Substitutions in a nanobody against an Atopococcus tabaci protein

The target is an immunoglobulin-like domain-containing protein from Atopococcus tabaci.

Target sequence: MSVPERENEPTVANDNKKKPVIEAGDIQLKAGMKYDLLVGVSATDWKGRDISRNIHILGKENLDMNKEGVYFIEYWVMDDEEVFAKKSIKVIIE

Starting nanobody, the binder, numbered sequentially along its chain: QVQLVESGGGSVQAGGSLRLSCAASGYTSNLVGMAWFRQAPGKGDERVAVIYIIFGYTNYADSVKGRFTISQDNAKNTVYLQMNSLKPEDTALYYCASLDYLEDDSRFYNWGQGTQVTVSS

The predicted pose of the binder on its target:
Amino acid sequence: MSVPERENEPTVANDNKKKPVIEAGDIQLKAGMKYDLLVGVSATDWKGRDISRNIHILGKENLDMNKEGVYFIEYWVMDDEEVFAKKSIKVIIE
Amino acid sequence: QVQLVESGGGSVQAGGSLRLSCAASGYTSNLVGMAWFRQAPGKGDERVAVIYIIFGYTNYADSVKGRFTISQDNAKNTVYLQMNSLKPEDTALYYCASLDYLEDDSRFYNWGQGTQVTVSS
Repeated sequence: MSVPERENEPTVANDNKKKPVIEAGDIQLKAGMKYDLLVGVSATDWKGRDISRNIHILGKENLDMNKEGVYFIEYWVMDDEEVFAKKSIKVIIE
Repeated sequence: QVQLVESGGGSVQAGGSLRLSCAASGYTSNLVGMAWFRQAPGKGDERVAVIYIIFGYTNYADSVKGRFTISQDNAKNTVYLQMNSLKPEDTALYYCASLDYLEDDSRFYNWGQGTQVTVSS
């Protein structure tokens, strides 16, 4: 399937526009702990504006906080120019 | 890969309504969003509506705001464009596109074949 030509629609960031940046790290918890997955997580657009309130988390449905294991979740954010980024992190339950 | 099939086009009098459907099939697990575009004779493509499912975000071209509504049926992998108060200038080939996230952080649109909408005065 070919990509249609877009002569008059600059709607998506290309190599000339910077993506938002997500700051997040791997998490290590003991089984049964309650934890807010947004603690220590932030996002900044290319103009330096704080867009952390726009972060969405995918993969939570597979995370069992009561069971030892290694799990993965993704943080997603989109800026006001419809440019988005994601960051995958590891959640270790011991 | 995602395959898109549009339907619901046709001819209608000005002031009328049509509902377009875009059925997605194939590999849809990386689907970030869906959009409706139109191309009128002698004109470039115009994005008329977009839905970014992950972010709960919808947006519309100024020319259709208040008249067109994009929506999704999760059970059918189908996106709809409800078009009300149609005008002759809405005459165009309407096609849908999917926005997929690829592992290399690239974005691209997959395109359907399109469905013709003709609005007579």

Every structure and outcome here comes from computational prediction, and none from an experiment.

Take Y52F, I54V, F55I and D105E. In the binder's CDR2 loop, Y52 hydrogen-bonds to target E82, I54 rests on target H56, L58 and W76, and F55 lies against target H56, W76, V77, M78 and F84. In CDR3, D105 forms a salt bridge with target K19. Is predicted binding preserved, improved or reduced?

Result: Reduced, so the starting design remains the current lead. The binder shifts, the hydrogen bond and salt bridge disappear, and I55 no longer reaches target W76 or V77. Losing a hydroxyl and a ring probably both matter, though the variant cannot separate them.

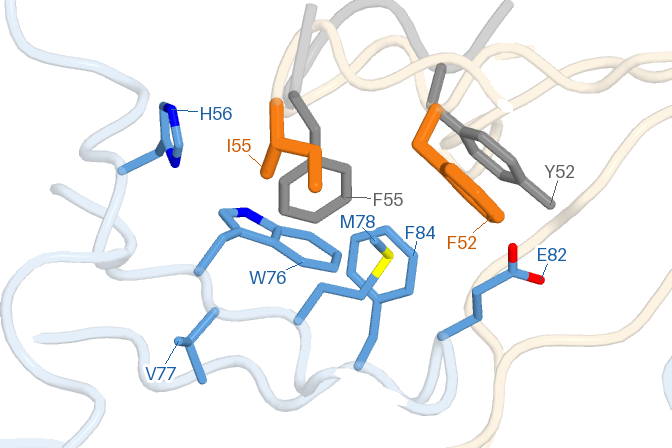
Binder F55I and Y52F near target W76, M78, E82 and F84, with old side chains in gray, new ones in orange and target residues in blue. Here and below, any dashes link polar atoms that lie close in one sampled model; a bond that most other predictions lack is treated as absent in the text.

What outcome should we expect from I54Y and F55L, at the two binder positions that share target H56 and W76?

Result: Likely much impaired relative to the current lead. No reliable pose emerges, so there are no new contacts to inspect. Tyrosine may be too bulky at 54, and leucine may cover less surface than the ring at 55.

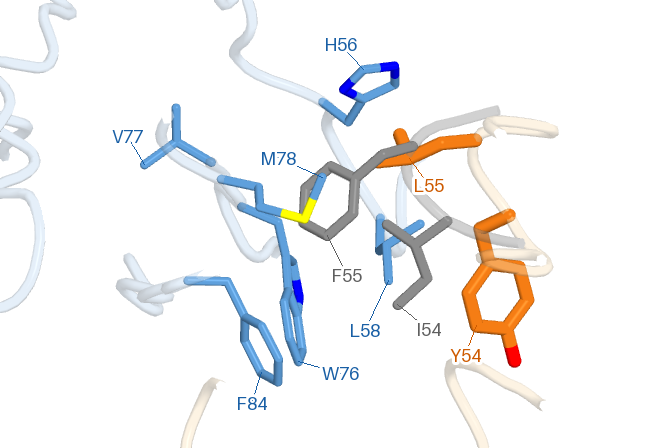
Binder F55L and I54Y, overlaid on the earlier pose, with target H56, L58, W76 and F84.

Binder Y57 sits against target M78 and E82, beside the broad patch covered by binder F55. Would F55V with Y57F hurt the binder's grip?

Result: Yes, it is predicted to weaken binding. F57 keeps the tyrosine's partners, but V55 only grazes target W76 and M78, and binder R107 loses contact with target F84. Valine seems too short to stand in for the ring.

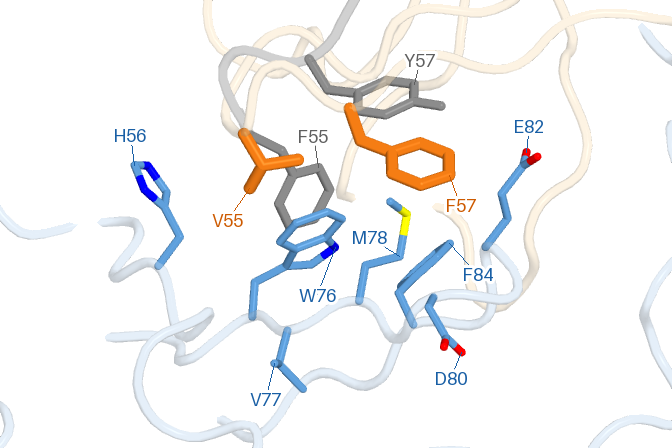
Binder F55V and Y57F with target W76, M78, E82 and F84.

Return to those two binder rings, which both touch target M78. Is F55Y with Y57I favourable or unfavourable for binding?

Result: Strongly unfavourable in the prediction, which finds no convincing placement for the binder. An added hydroxyl may be hard to bury at 55, or position 57 may need its ring. Either could account for the loss.

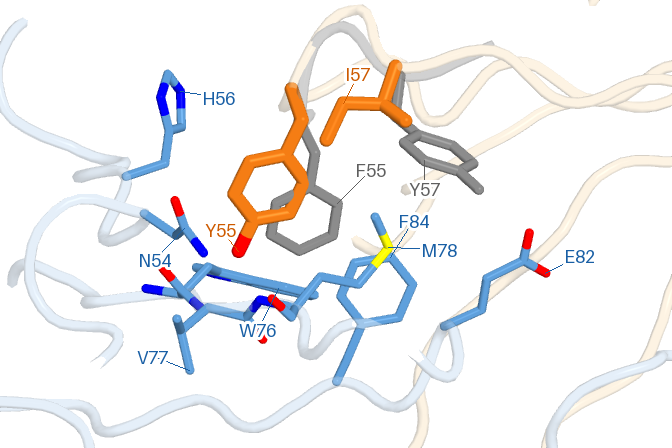
Binder F55Y and Y57I with target H56, W76, M78, E82 and F84.

Next come Y52N, I54H, Y57N and L99F. The binder's tyrosines meet target M78 and E82, I54 meets target L58 and W76, and L99 in CDR3 brushes target F84. Would this be a stronger or a weaker candidate?

Result: Far weaker, it seems, with no dependable model of the complex. Asparagine can hydrogen-bond, but it offers little of the nonpolar surface that a ring lays against methionine, which may be part of the cost.

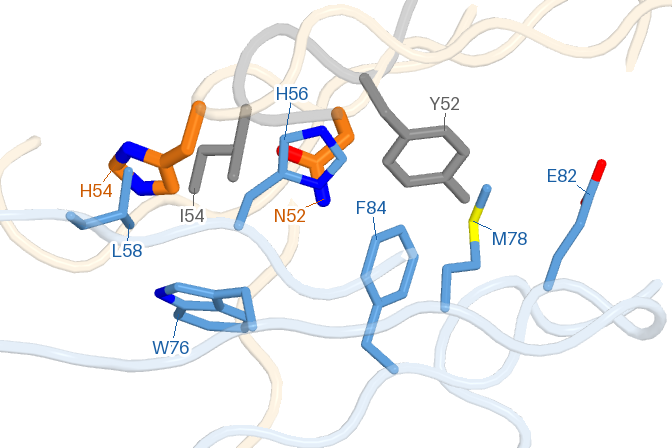
Binder Y52N and I54H with target L58, W76, M78 and E82.

How would binding shift if the binder took on Y52F and I54T? The first removes the hydroxyl that bonds to target E82, and the second puts a hydroxyl beside target L58 and W76.

Result: It would likely weaken sharply, and the pose becomes uncertain. The pair plausibly removes polarity where it has a partner and adds it where the surroundings are greasy.

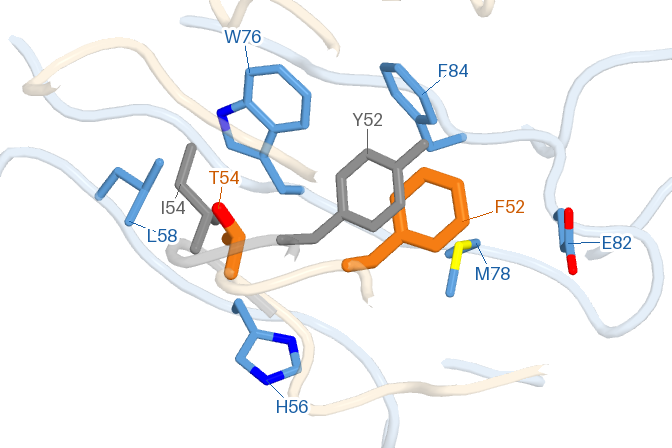
Binder Y52F and I54T with target L58, W76, M78 and E82.

Neither S106 nor F108, both in the binder's CDR3, makes steady contact with the target. Is predicted binding preserved, improved or reduced following S106Q and F108Y?

Result: Improved, and this variant becomes the current lead. Q106 hydrogen-bonds to the backbone of target E82 and F84 and lies against F84, while Y108 just skims target E9. The pose adjusts, bringing binder Y52 onto target F84 and the backbone of binder D104 into a hydrogen bond with target K19. Glutamine's longer reach to the target strand is the likeliest reason, although it is not tested alone.

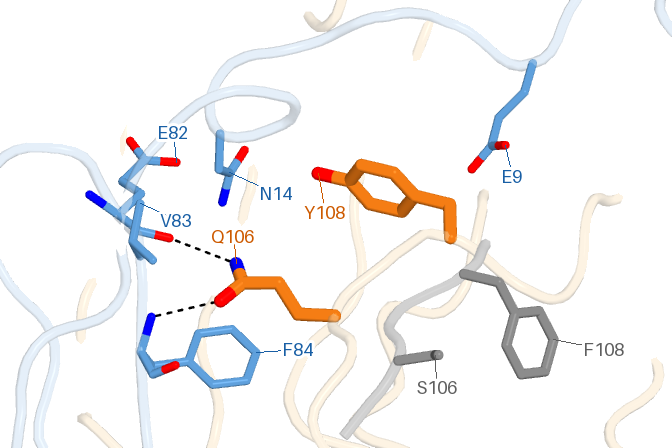
Binder S106Q and F108Y, with the old binder overlaid on the new pose, near target E9, E82 and F84.

Binder I54 now touches target L58 and W76, and binder Y101 in CDR3 touches target W76, F84 and K86. What should we expect from I54P with Y101F?

Result: Likely much impaired relative to the current lead. F101 keeps the same partners, but P54 loses target W76, and binder L99 comes away from target F84. Proline may both cover less surface and constrain the loop, though the missing hydroxyl at 101 could also contribute.

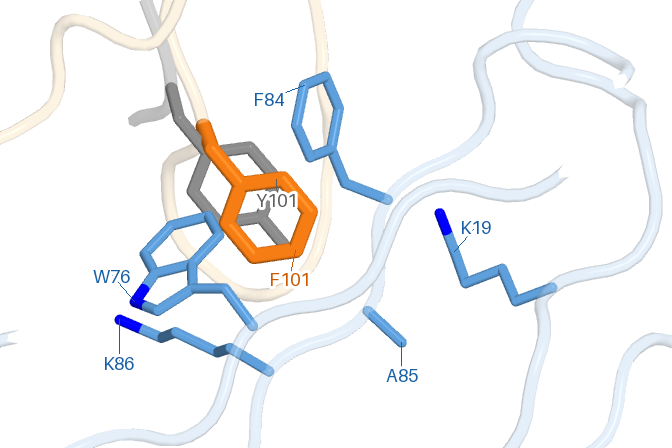
Binder Y101F with target K19, W76, F84 and K86.

Consider Y52E, F55K, Y101E and Y108R. The binder's rings at 52, 55 and 101 all contact target F84, while Y108 lies at the margin by target E9. Would these charges hurt the binder's grip?

Result: Yes, binding is predicted to weaken greatly, and no credible pose is found. Burying charges against a largely nonpolar surface is costly, and E52 would probably face the like charge of target E82.

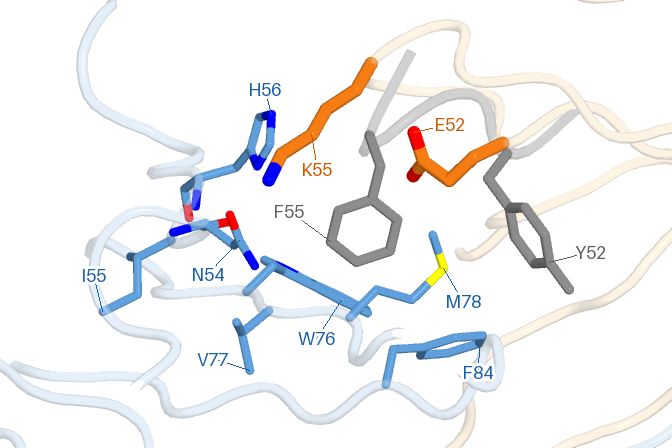
Binder F55K and Y52E, overlaid on the earlier pose, with target H56, W76, M78 and F84.

Binder V32 in CDR1 contacts target W76 and F84, Y57 contacts target M78 and E82, L99 contacts target F84, and Y108 is barely engaged. Is the set V32L, Y57Q, L99F and Y108N favourable or unfavourable?

Result: Very unfavourable, as modelled. L32 loses target W76, Q57 loses target E82, and F99 and N108 make no lasting contact. The binder moves, and its Q106 gives up the hydrogen bonds to the target backbone. Larger side chains at 32 and 99 may be prying the surfaces apart.

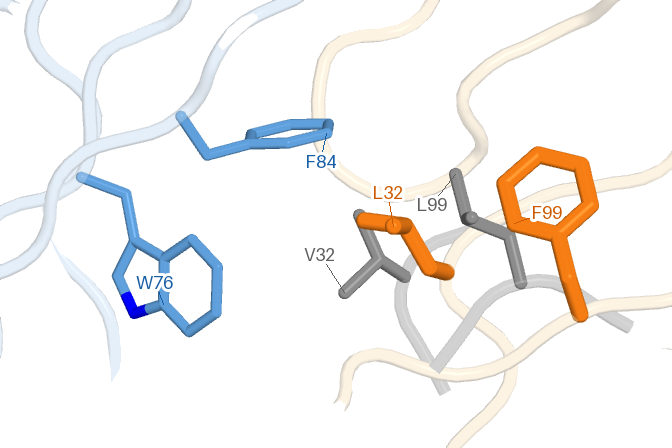
Binder V32L and L99F with target W76 and F84.

Now try Y52V, I54F, Y57F and Y108F. Binder Y52 and Y57 flank target M78 and E82, I54 sits on target L58 and W76, and Y108 is near target E9. Is this more hydrophobic variant a stronger or a weaker candidate?

Result: Much weaker, it seems. In a shifted pose, V52 retains only target F84 and F57 only target M78. F54 keeps its partners and F108 finds target P10. Extra nonpolar surface apparently cannot make up for letting go of target E82.

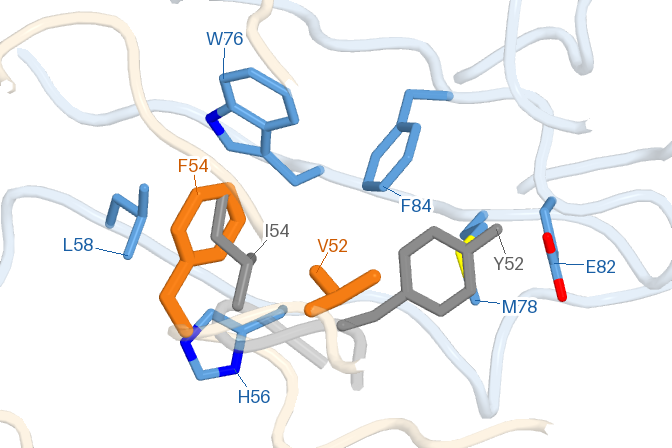
Binder Y52V and I54F with target L58, W76, M78, E82 and F84.

Binder N30 in CDR1 and I53 in CDR2 have no steady partner on the target. How would binding shift with N30S and I53F?

Result: It would probably strengthen, and both substitutions join the current lead. Neither new residue engages the target, but binder Y57 gains a hydrogen bond to target E82 and binder Q106 now touches target V83. The loops may be better positioned, though no direct contact explains the gain.

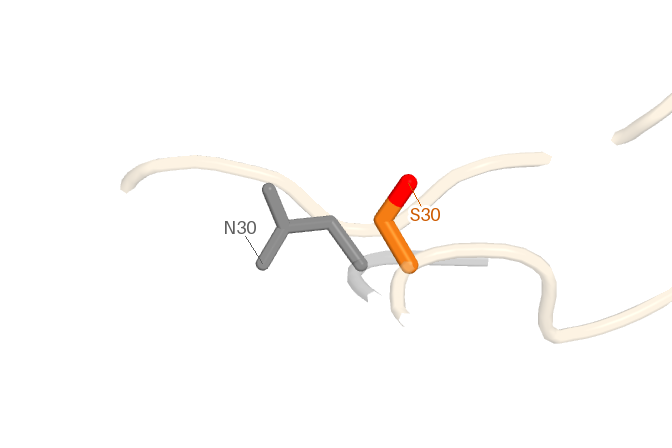
Binder N30S, with no target residue close enough to be drawn.

In CDR2, binder V50 lightly touches target E82, and Y57 now hydrogen-bonds to it. Is predicted binding preserved, improved or reduced following V50E and Y57F?

Result: Greatly reduced, with no trustworthy pose. The variant removes a hydrogen-bond donor from target E82 and brings a negative charge near it, and both changes probably count against it.

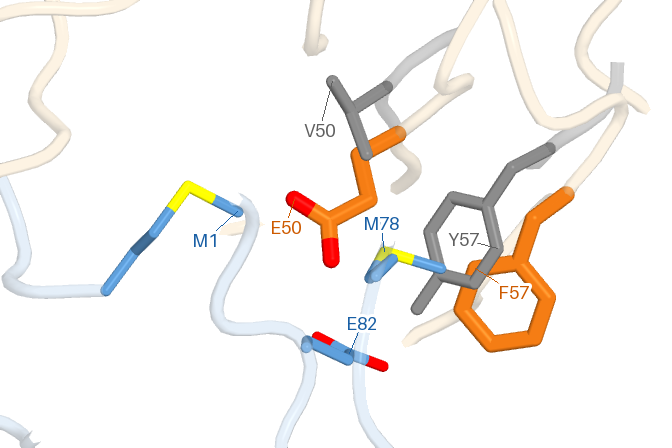
Binder Y57F and V50E with target M78 and E82.

Binder N59 in CDR2 hydrogen-bonds to target E82, while Q106 bonds to the backbone of target E82 and F84. What outcome should we expect from N59Y with Q106H?

Result: Likely much impaired relative to the current lead. Y59 leans on target E82 and H106 on target F84, but neither keeps its hydrogen bonds. The binder shifts, and its Y57 loses target E82 as well. The rings seem unable to reproduce the bonding geometry of the amides.

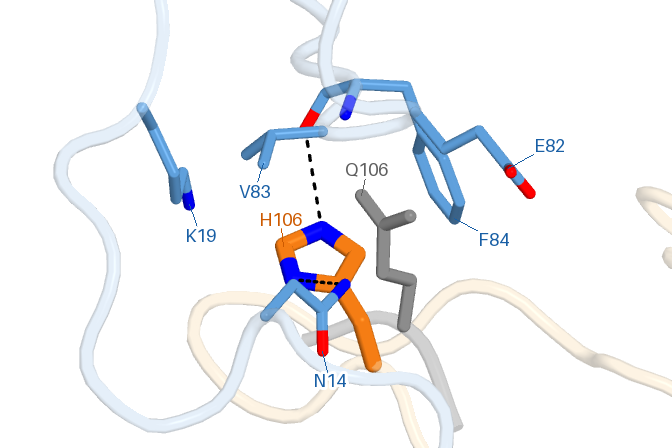
Binder Q106H with target E82, V83 and F84.

Take Y52D, I54R, F55H and D104N. Binder positions 52, 54 and 55 together cover target L58, W76, M78 and F84, while D104 bonds to target K19 through its backbone. Would this variant hurt the binder's grip?

Result: Yes, severely, according to the prediction, which settles on no clear pose. Asparagine could keep a backbone bond, so suspicion falls on the polar substitutions over the hydrophobic patch, including an acid next to target E82.

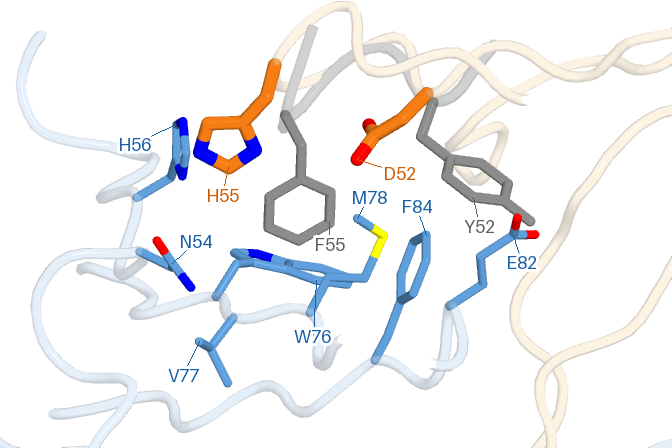
Binder F55H and Y52D, overlaid on the earlier pose, with target W76, M78, E82 and F84.

Binder S29 and L31 in CDR1, like D105 in CDR3, have no steady target contact in the current lead. Binder Y52 touches target M78 and F84 and hydrogen-bonds to target E82. Is the set S29Y, L31I, Y52H and D105I favourable or unfavourable?

Result: Favourable in the prediction, and all four pass into the current lead. H52 keeps the tyrosine's contacts, hydrogen bond included, presumably because it too combines a ring with a donor. Y29 and I31 make no steady contact, and I105 only brushes target N14. The contacts show why H52 might be tolerated, but leave the improvement unexplained.

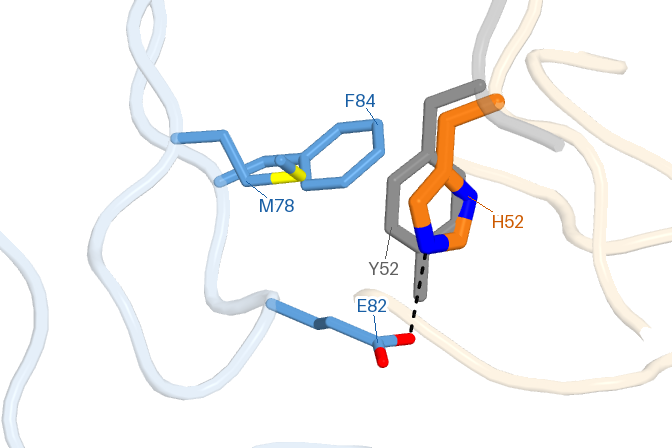
Binder Y52H with target M78, E82 and F84.

Binder Y57 rests on target M78 and E82. Binder Q106 bonds to the backbone of target E82 and F84, and its own backbone pairs with that of target A13. Would Y57S with Q106V make a stronger or a weaker candidate?

Result: Weaker, it seems, so the current lead stands. S57 scarcely reaches target M78, V106 keeps only its packing on target F84, and binder H52 loses its bond to target E82. Serine is probably too small, and valine's side chain cannot hydrogen-bond.

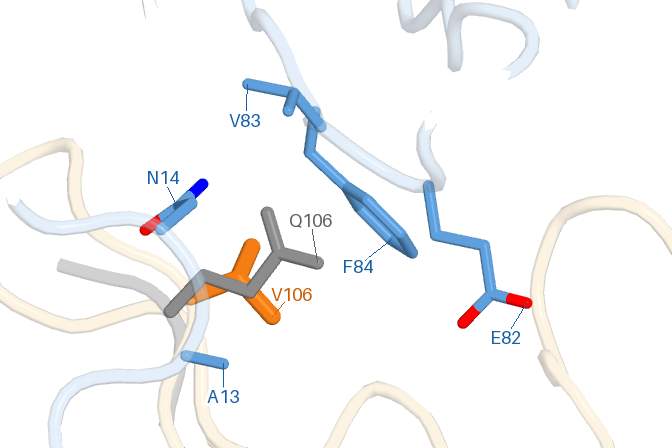
Binder Q106V with target A13, E82 and F84.

The best design overall carries S29Y, N30S, L31I, Y52H, I53F, D105I, S106Q and F108Y. It is predicted to bind far better than the start, with a confidently modelled interface.

Final sequence: QVQLVESGGGSVQAGGSLRLSCAASGYTYSIVGMAWFRQAPGKGDERVAVIHFIFGYTNYADSVKGRFTISQDNAKNTVYLQMNSLKPEDTALYYCASLDYLEDIQRYYNWGQGTQVTVSS

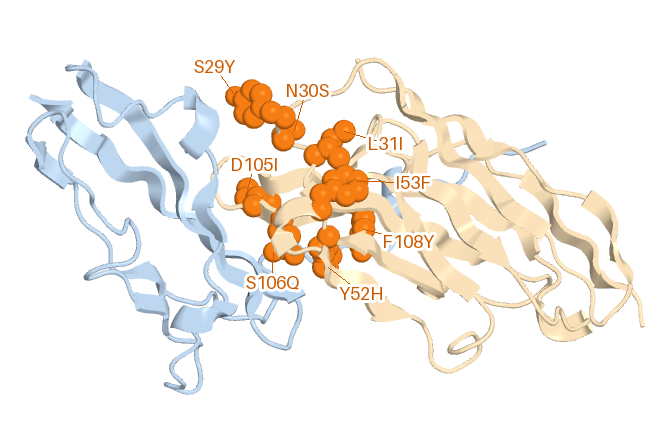
The final complex, with the target in pale blue, the binder in pale orange and side chains that differ from the start as orange spheres.

What, then, does this target want? The predictions favor a closely fitted hydrophobic cover for target L58, W76, M78 and F84. On the binder, that means phenylalanine at 55, isoleucine at 54, tyrosine at 57 and 101, and modest aliphatic side chains at 32 and 99. Substitutions always come in groups here, so each preference is an inference.

They also favor polar partners for target E82: a salt bridge from binder framework R47, a hydrogen bond from binder N59, and a ring with a donor, histidine or tyrosine, at binder position 52. Glutamine at binder 106 suits the exposed backbone of target E82 and F84, while binder Y101 and the backbone of D104 hold target K19. Framework residues Y95, W111 and Q113 add packing against the target's N-terminal stretch.

The predictions argue against charges on the hydrophobic patch, acids near target E82, shrinking binder 55 or 57, and trading hydrogen bonds for bulk. Every predicted gain includes substitutions at binder positions with no steady target contact, so the room to explore seems to lie around the core, with its existing contacts kept.